The target was a 3-hydroxyacyl-ACP dehydratase FabZ family protein from Bdellovibrionota.

Target sequence: MLETILNNIPQREPFLFIENIVERSEDSITTSKKLTGEEDFFRGHFPGRPVFPGVLMCEAIFQTGALLMALKGQSAGNNKTAVVSRIQNAKFKNMAKPGDLLMITVDFVETLANASFMKGKITSNGKTVMSIEFAATLVENGDV

Starting nanobody (VHH), numbered sequentially like the target: EVQLVESGGGLVQAGGSLRLSCVASGIIGGMRIMAWYRQPPGNERDWVATISRRIEEYADSVKGRFTVSRDNAKNTLYLQMNSLEPEDTATYYCWDHNRNIWGQGTLVTVSS

Here is the predicted structure of the unmutated complex.
């Protein structure tokens, strides 16, 4: 599971926020992240009251979206990196804290021009933690 | 209509074992991502275990003692709980992630 993630996206610790592929289809993927409380960002966010940062929730969604894009094109050779080009309608509804298992789902919507439009959602404890709409494009690794 | 019904809870002595069941009725397309949660008395609901076709994941507090499993032919999710401790006392809930449906819960009481 983690091996598939590491083979398809370039992010690594300490900037890797997805751990397993829980489920996938042609146009959807769900990954997971267990929040242990030992993650470095909890020391600063917030001391004595750990809460998973909303911007890192977005990053977990983007990494999941990059994984979906890579797996959709897996039958062709890939020397490309997914780069987020648009973020819209981010809604933060509930907090996530140590002990939570985050379920991160990205659904492919459509490709327009060279951008893949996607919807992302994080759930935990039967509640929506956040939702977002975003777009990403594949760029050649040398152009980054 | 999809419904989840938990059973198998009860009173057990510390060190004992219980097996919980969650039967999913009215399922179309089968079980996909299923989970167990628990709510200790007077506390918030905590994640226990999650199962899909690809993974099984456990909260650190139960890893090595609890095993989640399923029988797809019976649309039934199980939680085998071994080496039970008083801290495991809670109402245990089955959850279908994909349909966002909860069962009504089954009470587990672990006496010292």
């Amino acid at each position: 599971m983690l091996e598939t993630i590491l083979n398809n996206i370039p992010q690594r610790e300490p900037f890797l926020f997805i751990e397993n592929i829980v489920e996938r289809s042609e146009d959807s993927i769900t990954t997971s992240k267990k929040l242990t409380g030992e993650e470095d960002f909890f020391r600063g966010h917030f001391p004595g009251r750990p809460v998973f940062p909303g911007v890192l929730m977005c990053e977990a969604i983007f990494q999941t979206g990059a994984l979906l894009m890579a797996l959709k094109g897996q039958s062709a050779g890939n020397n490309k990196t997914a780069v987020v080009s648009r973020i819209q309608n981010a809604k933060f509804k509930n907090m996530a804290k140590p002990g939570d298992l985050l379920m991160i789902t990205v659904d492919f919507v459509e490709t327009l021009a060279n951008a893949s439009f996607m919807k992302g959602k994080i759930t935990s404890n039967g509640k929506t933690v956040m939702s977002i709409e975003f777009a990403a494009t594949l760029v050649e690794n040398g152009d980054v | 209509e999809v419904q989840l019904v938990e059973s198998g809870g009860g009173l057990v002595q510390a060190g004992g074992s219980l097996r919980l069941s969650c039967v999913a009725s009215g399922i179309i397309g089968g079980m996909r991502i299923m989970a167990w949660y628990r709510q200790p008395p007077g506390n918030e609901r905590d994640w226990v275990a999650t199962i899909s076709r690809r993974i099984e994941e456990y909260a650190d507090s139960v890893k090595g003692r609890f095993t989640v499993s399923r029988d797809n032919a019976k649309n039934t999710l199980y939680l085998q709980m071994n080496s039970l401790e008083p801290e495991d006392t809670a109402t245990y809930y089955c959850w279908d992630h994909n349909r966002n449906i909860w069962g009504q819960g089954t009470l587990v009481t672990v006496s010292s």

All structures and effects on binding reported here were computed predictions, and none was measured.

## Mutant 1: I33T/S52H

The I33T/S52H mutant was predicted to bind the target far less tightly than its parent, the starting design. In the parent, I33 of CDR1 lay against target V22, E23 and M103, while S52 of CDR2 rested on V22 and hydrogen-bonded to its backbone. The mutant could not be placed reliably on the target. Reduced hydrophobic contact from threonine or crowding by histidine could have been responsible, but the two were not separated. The parent was kept.

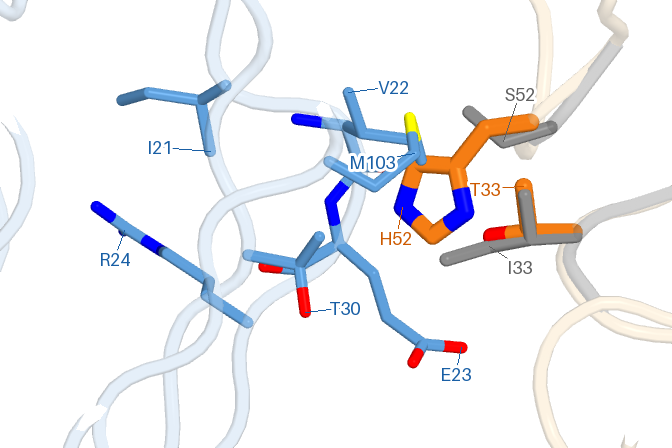
I33T/S52H overlaid on the parent's pose near target V22, E23 and M103, with old side chains in gray, new ones in orange and target residues in blue. In every panel, a dashed line is a polar contact in that particular model; the text goes by what most predictions agree on, which may be fewer bonds.

## Mutant 2: R32K

For R32K, modelled binding deteriorated. R32 of CDR1 had formed a salt bridge with target E23, whereas the lysine only grazed that residue, and binder R54 also lost contact with target V22. Positive charge alone was apparently insufficient, perhaps because lysine lacks the reach and broad hydrogen-bonding group of arginine. R32 was retained.

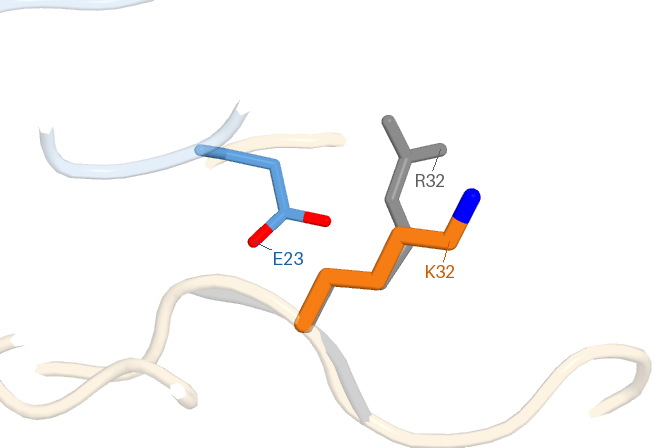
R32K beside target E23.

## Mutant 3: N100S

N100S was predicted to be beneficial for binding. N100 of CDR3 had made only glancing contact with target G126, and the smaller serine made no consistent contact with the target, so the contacts did not explain the gain. This mutant became the parent.

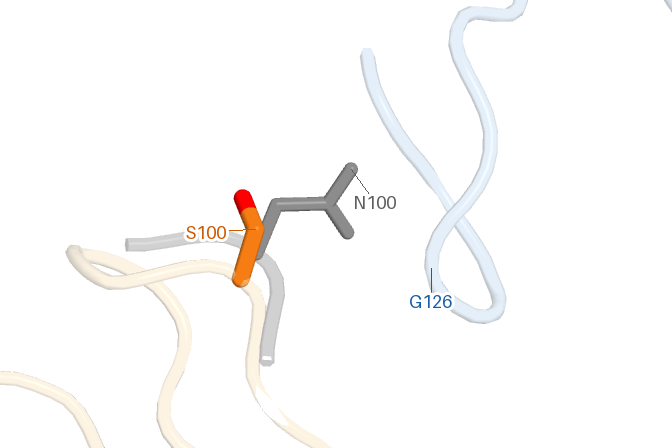
N100S near target G126.

## Mutant 4: S52D

Taken alone, S52D was expected to give much weaker binding than the parent, and no dependable complex emerged. The serine hydroxyl had hydrogen-bonded to the backbone of target V22, on a strand. Aspartate is larger and cannot normally donate a hydrogen bond, and it would have brought negative charge near target E23. Any of these could have disturbed the site, and S52 was retained.

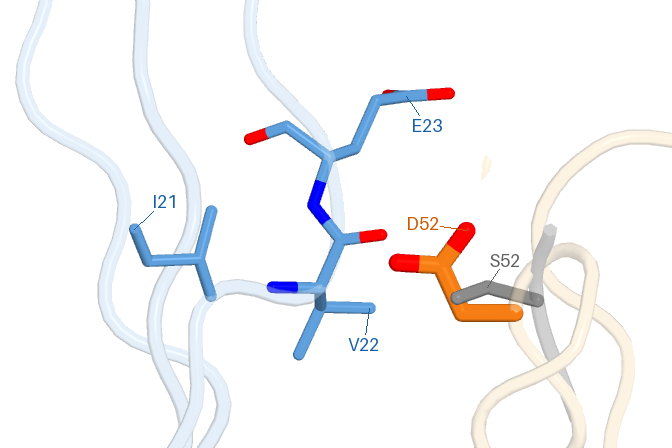
S52D overlaid on the parent's pose beside target I21, V22 and E23.

## Mutant 5: I33L/I55F

For I33L/I55F, predicted binding deteriorated sharply. Binder I33 had covered target V22, E23 and M103, and I55 of CDR2 had leaned on target N20 and V22. The mutant's position on the target was uncertain. Both replacements preserved hydrophobicity, which suggested a problem of shape, although this mutant could not show at which position. Neither was carried forward.

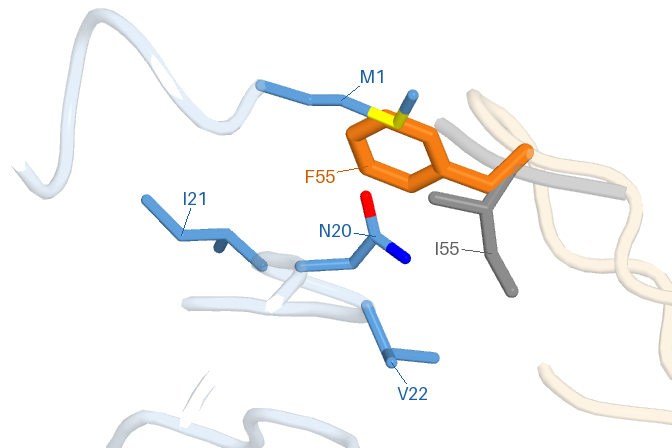
The I55F replacement of I33L/I55F, overlaid on the parent's pose near target N20, I21 and V22.

## Mutant 6: N98R

N98R was highly detrimental to computed binding. N98 of CDR3 had hydrogen-bonded to target E23, and with arginine there the complex was no longer modelled with confidence. Although arginine complements glutamate in charge, E23 was already paired with binder R32. A second long cation may have crowded that pair where a short, neutral amide had fitted. N98 was retained.

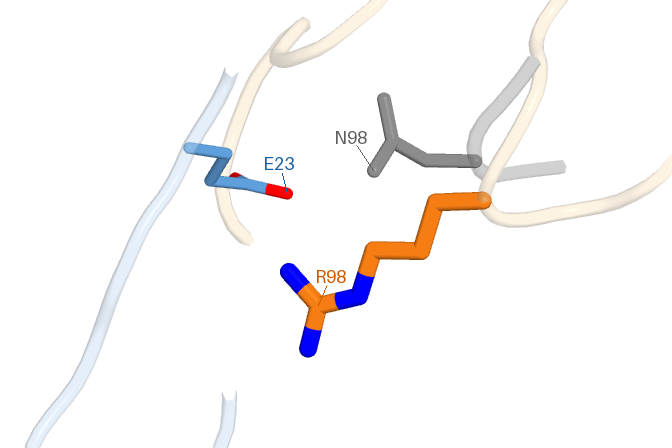
N98R with target E23.

## Mutant 7: S52I

The S52I mutant was predicted to bind far less tightly than the parent and had no well-defined binding mode. Isoleucine might suit the hydrophobic side chain of target V22, but it could not reproduce the serine's hydrogen bond to that residue's backbone. Together with S52D, this suggested a need for small size and a hydroxyl at this position. The parent was unchanged.

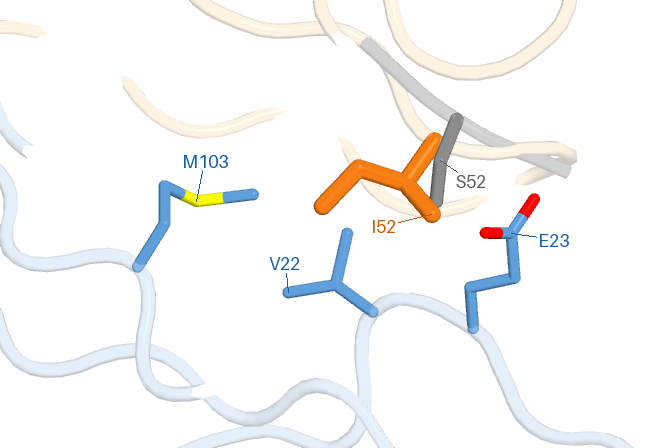
S52I overlaid on the parent's pose among target V22, E23 and M103.

## Mutant 8: R32K/S52L

For R32K/S52L, modelled binding fell steeply, and no reliable placement was found. The replacements affected both the R32 salt bridge to target E23 and the S52 hydrogen bond to target V22. R32K alone had been less damaging, so leucine probably added to the loss, consistent with the other bulkier residues at position 52. Both replacements were discarded.

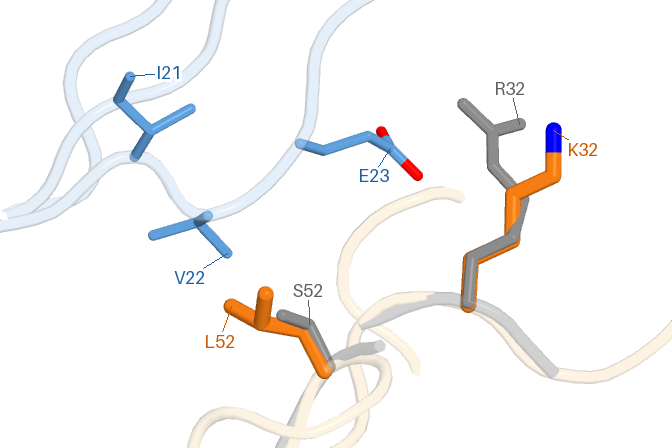
R32K/S52L overlaid on the parent's pose beside target I21, V22 and E23.

## Mutant 9: H97F

H97F was predicted to be detrimental to binding. In CDR3, the phenylalanine lay against target M103 as the histidine had, and binder R32 came into closer contact with target E23. These contacts did not account for the decline, though the smaller, polar histidine ring may have better suited its surroundings. H97 was retained.

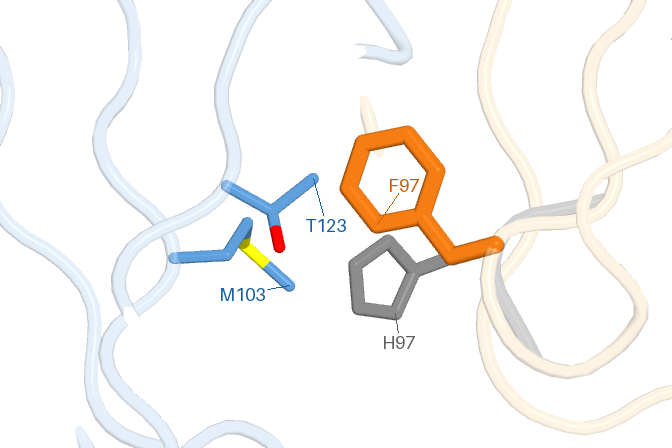
H97F beside target M103 and T123.

## Mutant 10: W95S

Taken alone, W95S was expected to bind much less tightly than the parent. W95, at the base of CDR3, had rested on G126 in a target loop, and the serine mutant gave no trustworthy complex. Glycine has no side chain and leaves its backbone open to a flat ring. Serine was probably too small to cover this surface, and the replacement was dropped.

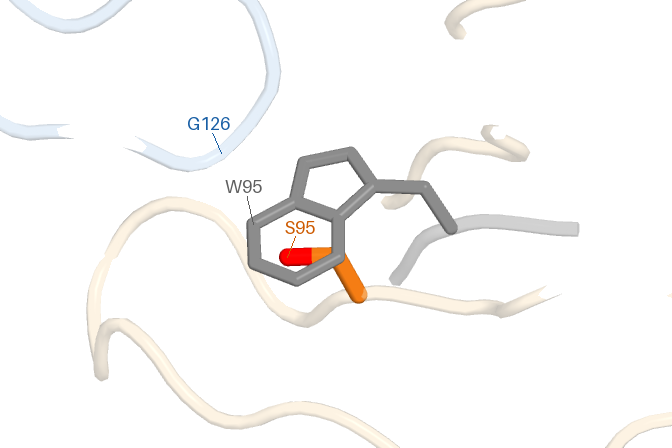
W95S near target G126.

## Mutant 11: M31L/I55F

For M31L/I55F, predicted binding improved. Neither methionine nor leucine at CDR1 position 31 made steady contact with the target, while F55 kept the contacts of I55 with target N20 and V22. Elsewhere, binder E57 settled against target K34, and binder R54 lost contact with target I21 and with the like-charged R24.

The broader ring or relief of charge repulsion may have helped, but neither replacement was tested alone. F55 was tolerated here, which pointed to I33L as the likelier problem in mutant 5. Both replacements joined N100S in the new parent.

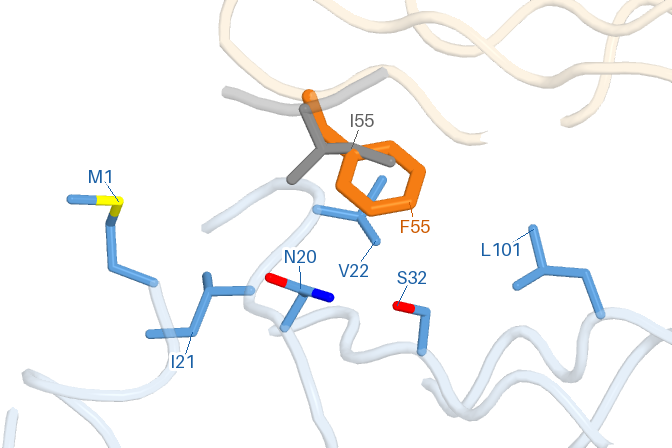
The I55F replacement of M31L/I55F, with target N20, V22, S32 and L101.

## Mutant 12: S52P/N98I

S52P/N98I was severely detrimental to modelled binding and left the binder without a convincing placement. Neither new side chain could form the hydrogen bonds of the old ones, from S52 to the target V22 backbone and from N98 to target E23. Proline may also have distorted CDR2. Both positions had already proved sensitive, so the loss could not be assigned to either, and the parent was kept.

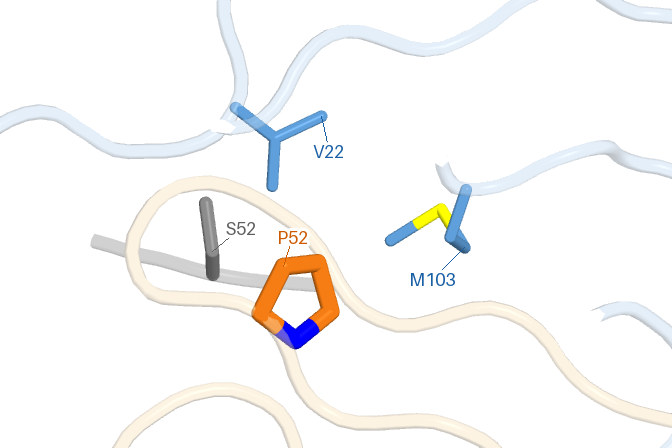
The S52P replacement of S52P/N98I near target V22 and M103.

## Mutant 13: Y58I/A59E

The Y58I/A59E mutant was predicted to bind far less tightly than the parent. In CDR2, the backbone of Y58 had hydrogen-bonded to target K34, which A59 had brushed. In the mutant, I58 scarcely reached K34 and E59 made no lasting target contact, although binder I33 gained contact with target T30.

The added glutamate thus formed no salt bridge with the lysine. Because the lost hydrogen bond involved the main chain, the replacements may have shifted this segment of the binder. Their effects were not separated, and neither was kept.

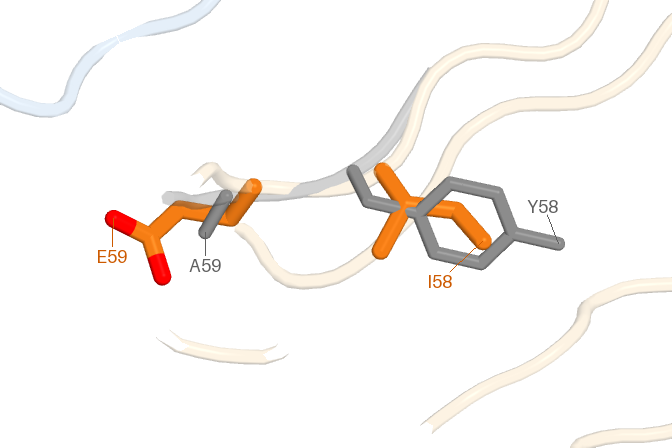
Y58I/A59E, with no target residue close enough to be drawn.

## Mutant 14: R54I

For R54I, computed binding improved. In the parent, R54 of CDR2 no longer made steady contact with the target. Isoleucine nestled against target I21 and V22, and binder S52 regained close contact with the latter. A compact hydrophobic side chain probably suited this nonpolar stretch of strand better than a flexible cation, which had earlier sat near target R24. This mutant became the parent.

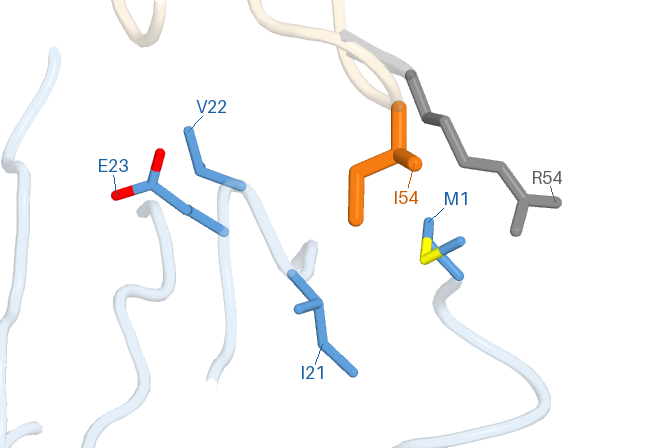
R54I beside target I21, V22 and E23.

## Mutant 15: W95R

W95R was predicted to be strongly detrimental to binding, and the complex was poorly defined. Arginine is long enough to reach toward target G126, but it is charged and flexible where tryptophan had offered a rigid ring. With both serine and arginine disfavored, a broad aromatic face appeared to be what this loop required. W95 was retained.

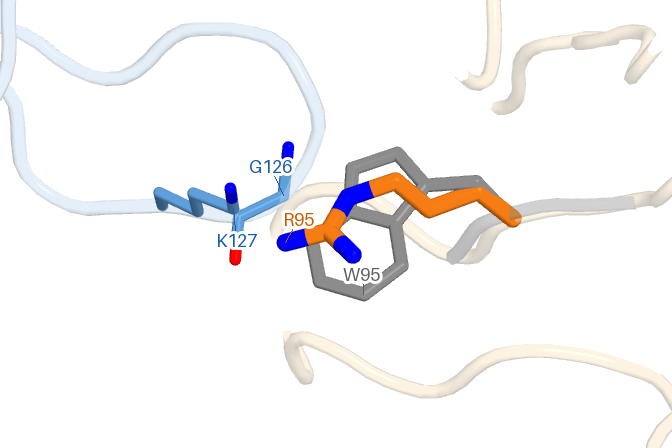
W95R overlaid on the parent's pose near target G126 and K127.

## Mutant 16: I33F

Taken alone, I33F was expected to give far weaker binding than the parent, with no credible placement on the target. Binder I33 had fitted among target V22, E23, T30 and M103, where a phenyl ring was probably too large. The threonine and leucine mutants had also fared badly, each alongside a second replacement, which was consistent with a close fit to the shape of isoleucine. The parent was kept.

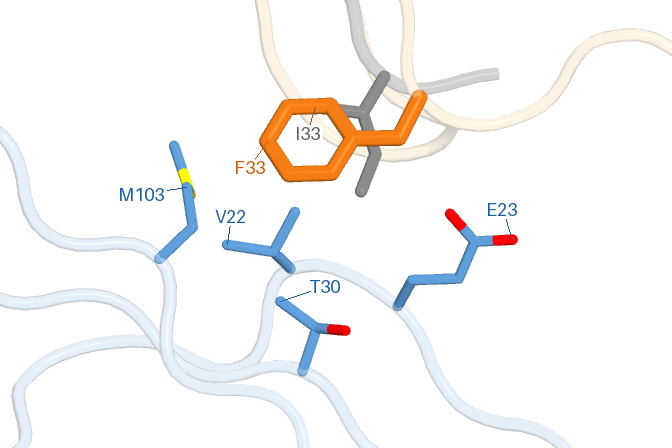
I33F overlaid on the parent's pose among target V22, E23, T30 and M103.

## Final design and target preferences

The best design was mutant 14, which carried M31L/R54I/I55F/N100S. It was predicted to bind far better than the starting design, with a confidently modelled interface.

Final sequence: EVQLVESGGGLVQAGGSLRLSCVASGIIGGLRIMAWYRQPPGNERDWVATISRIFEEYADSVKGRFTVSRDNAKNTLYLQMNSLEPEDTATYYCWDHNRSIWGQGTLVTVSS

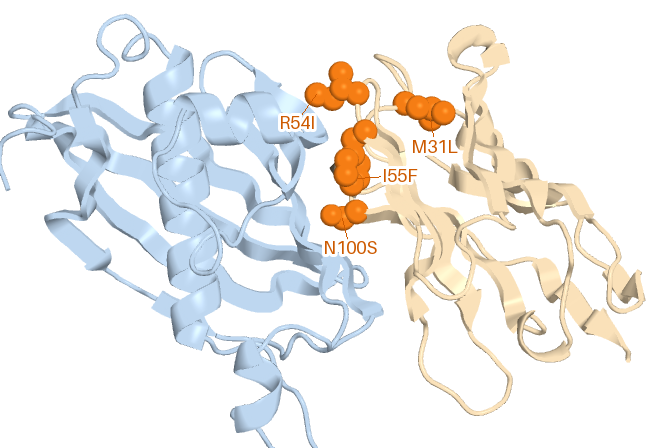
The final complex, with the target in pale blue, the binder in pale orange and side chains that differ from the starting design as orange spheres.

The predictions favored closely fitted hydrophobic side chains over the target's strands. These were isoleucine at binder position 33, against target V22, E23, T30 and M103, and isoleucine at 54, against I21 and V22. Binder F55 covered target N20, V22, S32 and L101, although its benefit was seen only together with M31L. At the target's N125–G126 loop, the predictions favored tryptophan at binder position 95, accompanied by framework Y37 and W102, which were not varied.

The preferred polar contacts were specific: serine at binder position 52 for the target V22 backbone, and arginine at 32 with asparagine at 98 for target E23. Histidine was preferred to phenylalanine at 97, beside target M103. Target K34 was held by the backbone of binder Y58 and by the untested W47, E57 and D60. Serine was favored over asparagine at binder position 100, for no evident structural reason.

The predictions argued against enlarging binder residue 33 or 52, replacing W95 with a small or charged residue, substituting lysine for R32, and altering Y58 and A59 together. Added charge near an oppositely charged target residue gave no predicted benefit in either mutant that carried it, N98R or Y58I/A59E.